# Nanobody substitutions against a Pseudoclavibacter cation transporter

An arginine on a helix marks this site, alongside a group of hydrophobic side chains and a strand with exposed backbone. The target is a cation transporter from an unclassified Pseudoclavibacter, possibly just one domain of it, and the binder is a nanobody. All structures and binding outcomes here come from computed models of the complex, not from measurements.

Target sequence: MPMTSANTAPSRLRLILHVPDGLPEAAEVQRLRSAVDSLPGVSAAQVRTGHMQLDGTPVVTVDYSSVGPATPVDSLTGILAAIRSILDDRVESISVDQDPAK

Starting nanobody: QVQLQESGGGLVQAGGSLRLSCAASERARRIANMGWFRQAPGREREFLAQIDRKGERTYYAESVKDRTTISRDNAKNTVYLEMNNLNADDTGIYFCAASRINLPFSSELVDYWGQGTQVTVSS

Modelled complex:
């Protein structure tokens, strides 16, 4: 995704949350998914756990699309607030991919 | 705990330079893209500069980019802001800021703020 602006706005974003101290519990993952799903302008939200292939770092991915005239970037502040509320400082860093495959 | 502490503020002559430091806790250093904002009385916080966790990419506000440098020394857990050719409009409280996301900062994307350090520019 372009960092500040884009010639073509993305239709979907993937946030890759690096959680090096361990994967969150299933209940926390479900709370995060529910919080993201409830945000205005958000559709097709998926929250998954996994590990980075290169170094095995535990990650949570949050994928979502937008509805109506909104873009996925318009919802980003709300999604970050949900992540902070549920996972707090367990997230070391967040990488953003636009229009991820699948 | 994530903690950020600014230093290096104070009274500076117009035309002079400021050099600010931000001491970061180990967790802040490891998890943060870091940057600087400032706030003049009665105004919103204004983005100045940011640097990524590895020190490889920097971004600057257009209004100050020609006289401002951000850098970091990860061995010392410290981020620096240098700004040259100061004028009265540079007076304000300067805040160290940190975010976990790899996007250019706005105040909404900041996860952690320092307490701020006052810089006053006099003629």
């Amino acid at each position: 995704m372009p960092m500040t602006s884009a010639n073509t706005a993305p239709s979907r974003l993937r946030l890759i949350l690096h959680v090096p101290d361990g994967l969150p519990e299933a209940a926390e993952v479900q709370r995060l998914r529910s919080a993201v799903d409830s945000l205005p302008g958000v559709s097709a939200a998926q929250v998954r756990t996994g590990h980075m292939q290169l170094d095995g770092t535990p990650v949570v991915t949050v994928d979502y699309s937008s509805v109506g005239p909104a873009t996925p970037v318009d919802s980003l502040t709300g999604i970050l607030a949900a992540i902070r509320s549920i996972l707090d400082d367990r997230v070391e860093s967040i990488s953003v991919d636009q229009d991820p495959a699948k | 705990q994530v903690q950020l502490q600014e230093s290096g503020g104070g009274l500076v002559q117009a035309g002079g330079s400021l050099r600010l430091s931000c001491a970061a806790s180990e967790r802040a250093r490891r998890i943060a893209n870091m940057g600087w904002f400032r706030q003049a009385p009665g105004r919103e916080r204004e983005f100045l500069a940011q640097i990524d966790r590895k020190g490889e990419r920097t971004y600057y506000a257009e209004s100050v980019k020609d006289r401002t440098t951000i850098s970091r020394d990860n061995a010392k857990n410290t981020v620096y802001l240098e700004m040259n050719n100061l004028n009265a409009d540079d007076t304000g409280i300067y805040f160290c800021a940190a975010s976990r996301i790899n996007l250019p900062f706005s105040s909404e994307l900041v996860d952690y703020w320092g307490q701020g350090t006052q810089v006053t520019v006099s003629s």

Numbering runs sequentially along each chain. Every substitution is in the nanobody, and each variant is built on and compared with the current lead, initially the starting design.

## Y59E, R100N and P104I

In CDR3, R100 hydrogen-bonds to the backbone of target D88 and I94, packs against E92 and sits near the like-charged R84. P104 grazes target M3, while Y59 in CDR2 has no steady contact. Would these substitutions impair predicted recognition?

Prediction: Yes, recognition is impaired. No reliable pose emerges. Losing R100 is a plausible cause, but the substitutions are not tested separately.

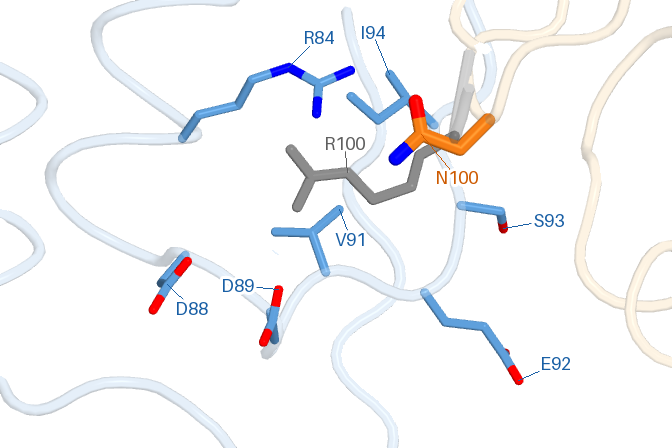
R100N near target R84, D88, E92 and I94, with the old side chain gray, the new one orange and target residues blue. Here and below, any dashes link polar atoms that lie close in one sampled model; the text goes by what most predictions agree on, which may be fewer bonds.

## R27Q, R30Q and D111S

In CDR1, R27 packs against target D89 and hydrogen-bonds to its backbone, while R30 forms a salt bridge with target E92. D111 in CDR3 forms another with target R84. How would these substitutions change modelled engagement?

Prediction: Engagement weakens. The complex is left uncertain. Neutral side chains cannot form salt bridges, a likely cost that cannot be assigned to one position.

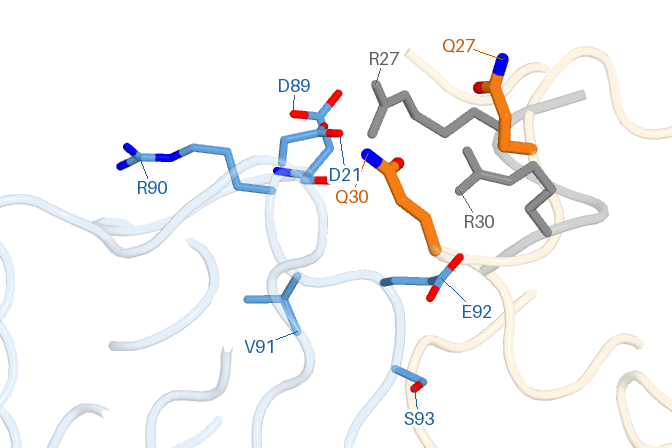
R27Q and R30Q laid onto the earlier pose, near target D89 and E92.

## R27F

Here only R27, the partner of target D89, changes. Does phenylalanine hurt or help predicted binding?

Prediction: It hurts, and no dependable pose remains. An aromatic ring may suit this acidic neighborhood poorly.

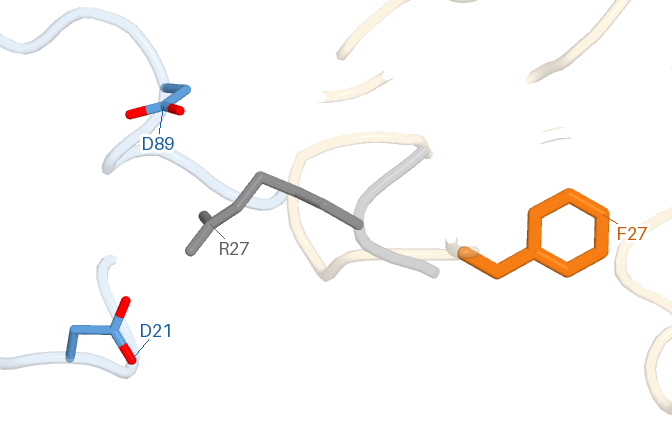
R27F laid onto the earlier pose, near target D21 and D89.

## E108I

E108 in CDR3 only brushes target T77. Is it true that isoleucine would impair modelled recognition?

Prediction: Not true; recognition stays about steady. I108 also just brushes T77, suggesting the charge matters little. R30 trades its salt bridge for packing against target E92, while R27 and I31 lose their packing on the target.

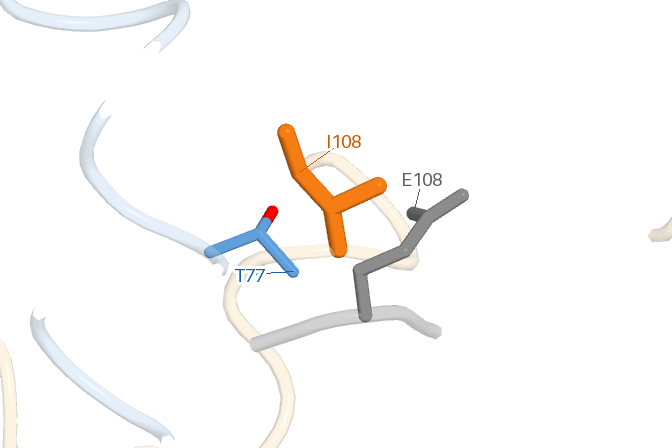
E108I beside target T77.

## I101D

I101 in CDR3 nestles among target L76, L80, I94 and V96. What would aspartate do to predicted engagement?

Prediction: It weakens engagement greatly. No credible pose is found, probably because a charge among these hydrophobic residues gives up water without gaining a partner.

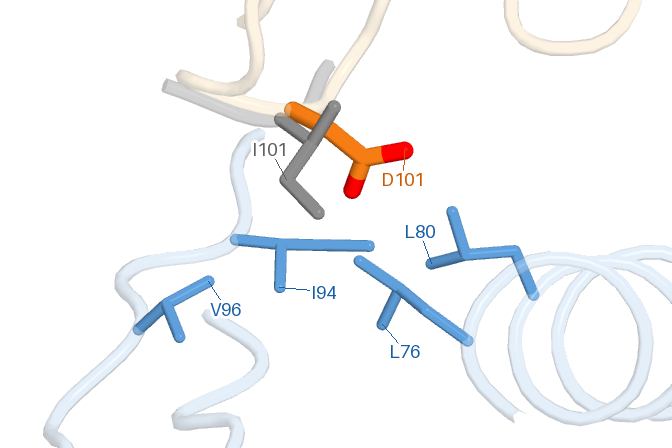
I101D laid onto the earlier pose, among target L76, L80, I94 and V96.

## R30H and R100F

R30 pairs with target E92, and R100 contacts target D88, E92 and I94. Say whether these substitutions hurt or help computed binding.

Prediction: They hurt. The pose becomes unreliable. Removing the like charge near target R84 apparently does not make up for losing both arginines.

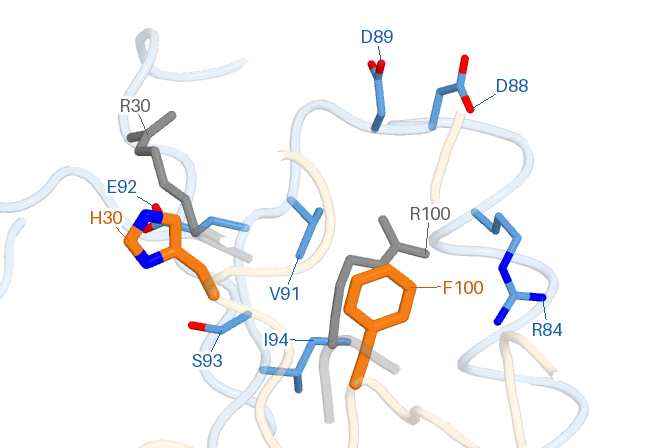
R100F and R30H near target R84, D88, E92 and I94.

## I31P, N102G and Y112F

I31 in CDR1 rests against target E92. In CDR3, N102 pairs backbone to backbone with target I94, and Y112 skims target R84 and D89. True or false: these substitutions impair predicted recognition?

Prediction: True. The model yields no trustworthy pose. Glycine could loosen the backbone pairing and proline could distort CDR1, but their effects cannot be separated.

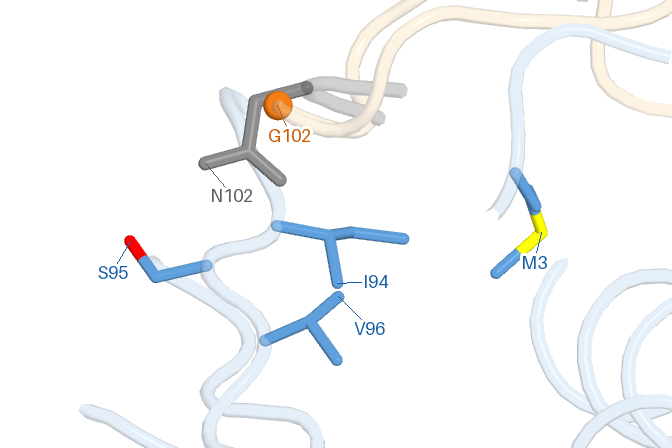
N102G near target I94, S95 and V96.

## L103F

L103 in CDR3 packs against target M3 and V96. How does phenylalanine change modelled engagement?

Prediction: Engagement strengthens, and this becomes the current lead. F103 reaches target V73 and L76 as well as V96, probably covering the hydrophobic surface more fully. R27's contacts and R30's salt bridge disappear, so they seem dispensable in this variant.

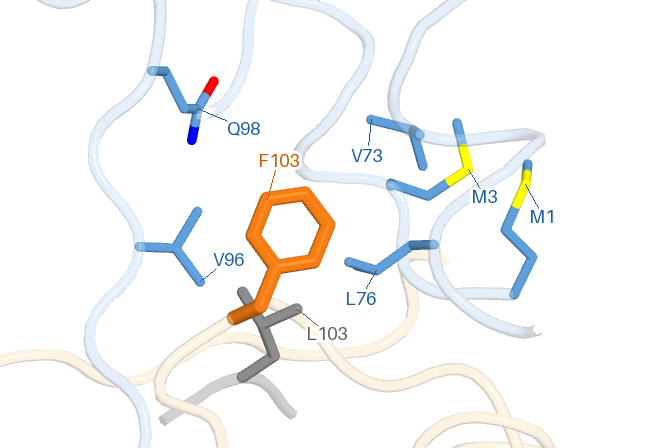
L103F near target M3, V73, L76 and V96.

## A32W and S99A

Neither A32 in CDR1 nor S99 in CDR3 touches the target consistently. Do these substitutions hurt or help predicted binding?

Prediction: They help, and both are carried forward. Neither new residue makes a steady contact, but R100 gains packing against target V91 and I94. An indirect effect on loop shape is possible.

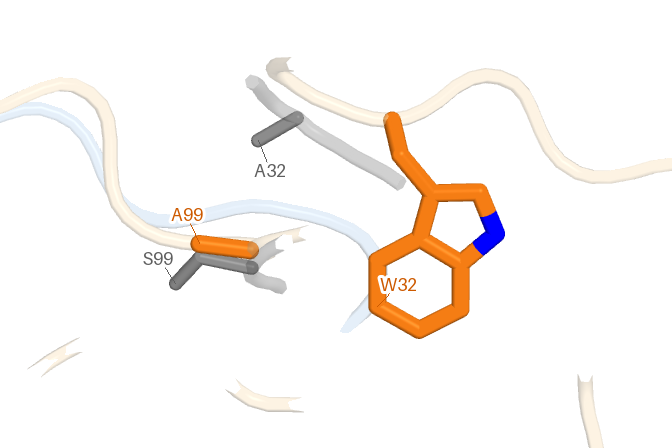
A32W and S99A, with the old binder laid onto the new pose and no target residue close enough to draw.

## F103V

In the current lead, F103 contacts target M3, V73, L76, V96 and Q98. Would valine impair computed recognition?

Prediction: Yes, severely. No convincing pose survives. Valine is hydrophobic but probably too short to span this patch.

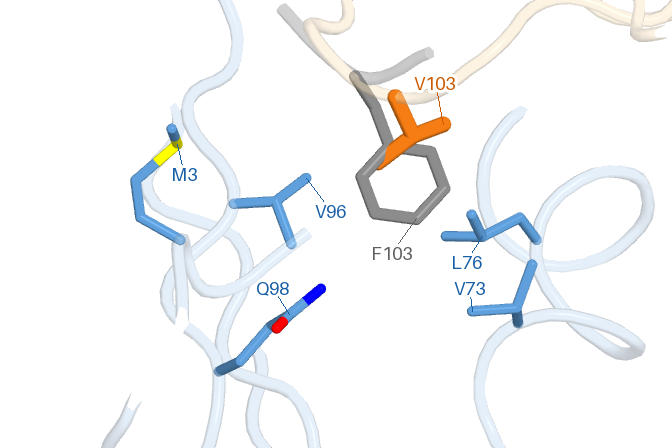
F103V near target V73, L76, V96 and Q98.

## R53N, F103I and E108Q

R53 in CDR2 forms a salt bridge with target E92, and both packs against and hydrogen-bonds to S93. F103 covers the hydrophobic patch, and E108 now rests on target T77. How would these substitutions alter predicted engagement?

Prediction: Engagement weakens sharply. I103 retains only target V96, while N53 and Q108 merely graze S93 and T77. New contacts between R30 and target D89 do not compensate. Losing the ring fits the valine result, though the other substitutions may contribute.

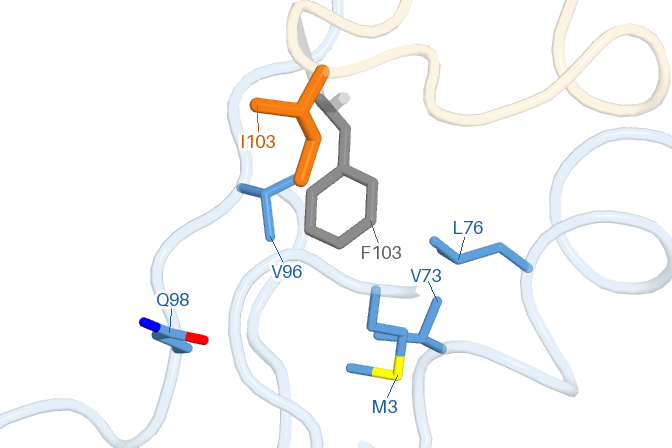
F103I near target V73, L76 and V96.

## L109V

L109 in CDR3 lies against target L76 and L80. Say whether valine hurts or helps modelled binding.

Prediction: Neither, so the current lead stays. V109 keeps L80 but loses L76, and R30 gains a hydrogen bond to the backbone of target D89. This position seems to tolerate a shorter hydrophobic residue.

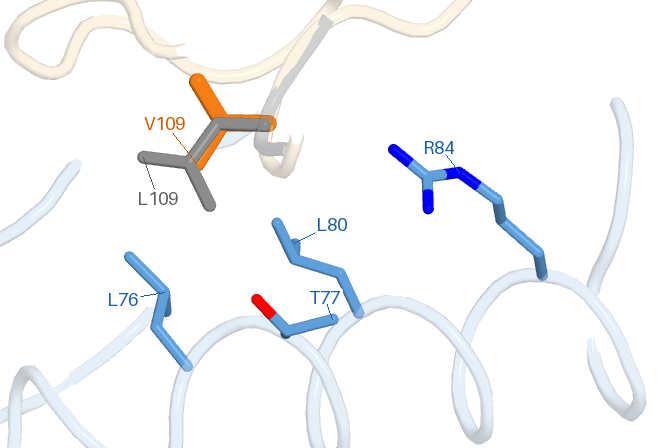
L109V near target L76 and L80.

## F103Y

Tyrosine adds a hydroxyl to the ring that covers target V73, L76 and V96. Is it true that this impairs predicted recognition?

Prediction: Not true; recognition holds about steady, and F103 stays. Y103 keeps those contacts but loses target M3 and Q98, suggesting that the ring's central packing matters most.

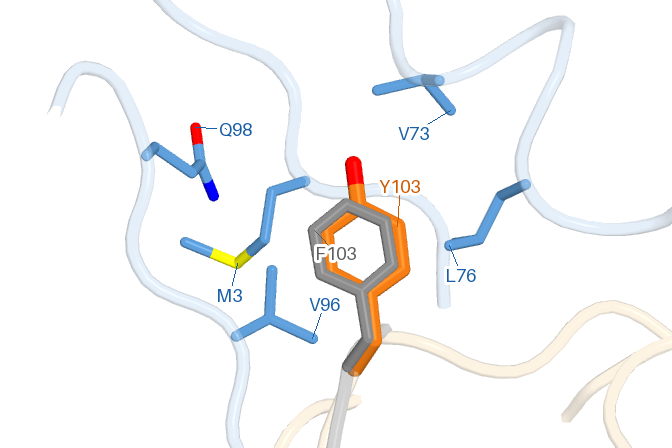
F103Y near target V73, L76 and V96.

## K54R, S107T and E108P

K54 in CDR2 and S107 in CDR3 lack steady contacts, while E108 packs against target T77. What happens to modelled engagement?

Prediction: It strengthens, and all three enter the current lead. P108 keeps T77 and adds a backbone hydrogen bond to target R84. R100 shifts its packing from target I94 to E92, and R54 and T107 make no steady contact. The loop may sit better, but no single substitution earns the credit.

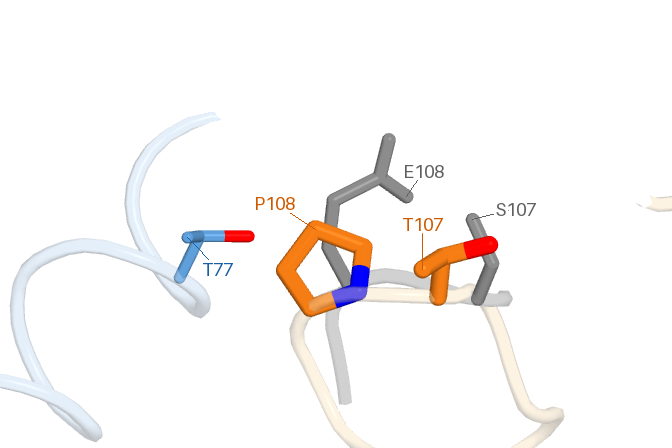
E108P and S107T near target T77.

## P108S

P108 rests on target T77, and its backbone bonds to target R84. Does serine hurt or help predicted binding?

Prediction: Neither, and P108 stays. S108 packs against and hydrogen-bonds to T77, while positions 108 and 109 lose their backbone bonds to R84. These changes may offset each other, and proline itself appears unnecessary.

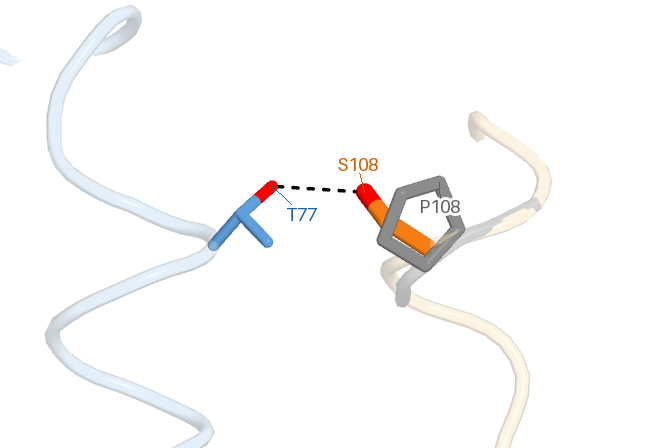
P108S beside target T77.

## F105L

F105 in CDR3 has no consistent target contact. True or false: leucine impairs computed recognition?

Prediction: False; recognition improves, and L105 is carried forward. It makes no steady contact either, and R100 loses its packing against target V91. The contacts do not explain the gain.

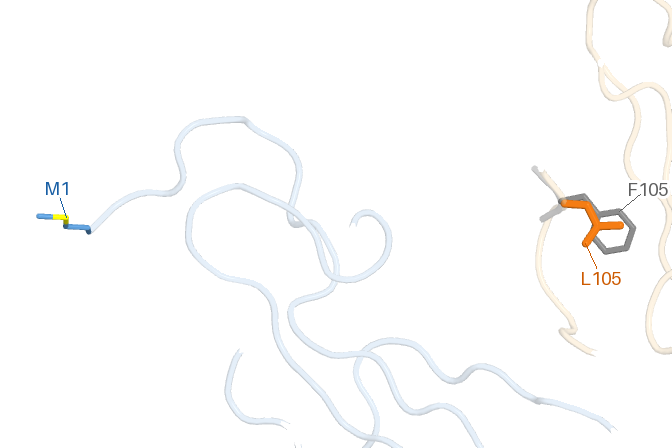
F105L near target M1.

## R57S

R57 in CDR2 makes no lasting contact with the target. How would serine change predicted engagement?

Prediction: Engagement is essentially unchanged, and R57 stays. S57 also remains off the interface, which may explain the tolerance, though W32 gains a hydrogen bond to the backbone of target I94.

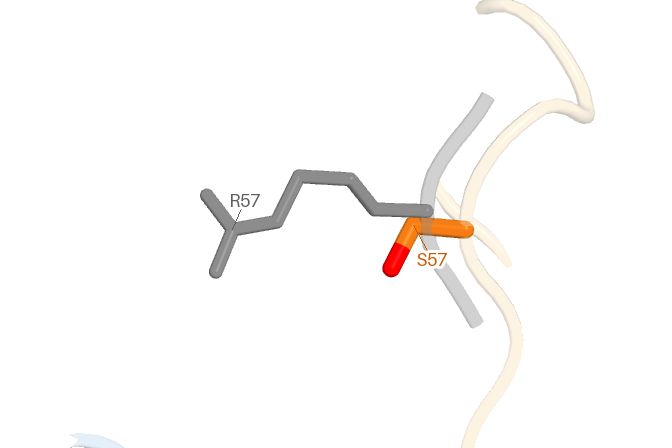
R57S, with no target residue close enough to draw.

## N33I and E56G

Neither N33 in CDR1 nor E56 in CDR2 contacts the target steadily. Say whether these substitutions hurt or help modelled binding.

Prediction: Neither, so they are not kept. The new residues also lack steady contacts, consistent with the small effect.

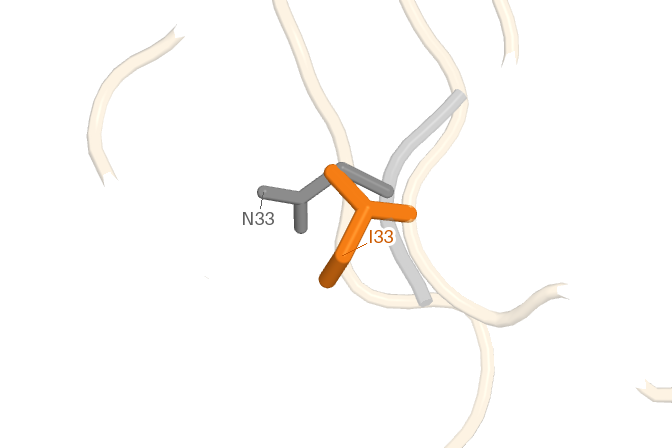
N33I, with no target residue close enough to draw.

## The resulting design

The best design carries A32W, K54R, S99A, L103F, F105L, S107T and E108P. It is predicted to bind far better than the start, with a confidently modelled interface.

Final nanobody: QVQLQESGGGLVQAGGSLRLSCAASERARRIWNMGWFRQAPGREREFLAQIDRRGERTYYAESVKDRTTISRDNAKNTVYLEMNNLNADDTGIYFCAAARINFPLSTPLVDYWGQGTQVTVSS

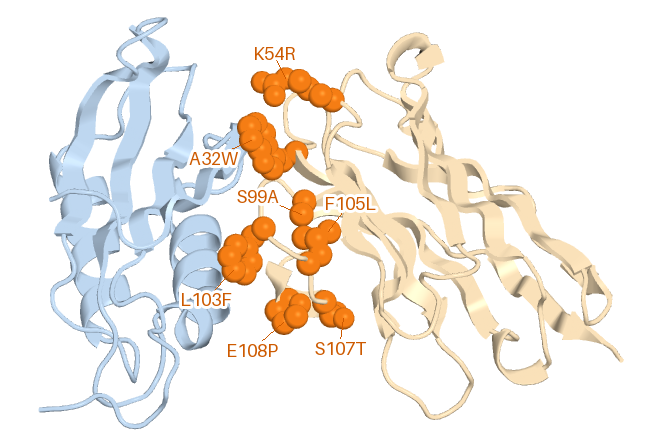
The final complex, with the target pale blue, the binder pale orange and side chains that differ from the start as orange spheres.

## What this target wants

The predictions favor an interface carried by CDR3. Binder position 101 suits a hydrophobic side chain such as isoleucine against target L76, I94 and V96. Position 103 does best with phenylalanine or tyrosine spanning target V73, L76 and V96, while leucine or valine at 109 covers target L80.

Polar contacts frame this core. Binder R100 and N102 pair with the backbone of target I94, and R100 also bonds to the backbone of target D88 and V91. Target R84 meets binder D111 and the backbone of positions 108 to 110, with several side chains tolerated at 108. The models support keeping R100, N102 and D111, although each is replaced only in combination. From CDR1, W32 rests on target S93.

The predictions argue against aspartate at 101, valine and probably isoleucine at 103, and stripping several charged contacts at once.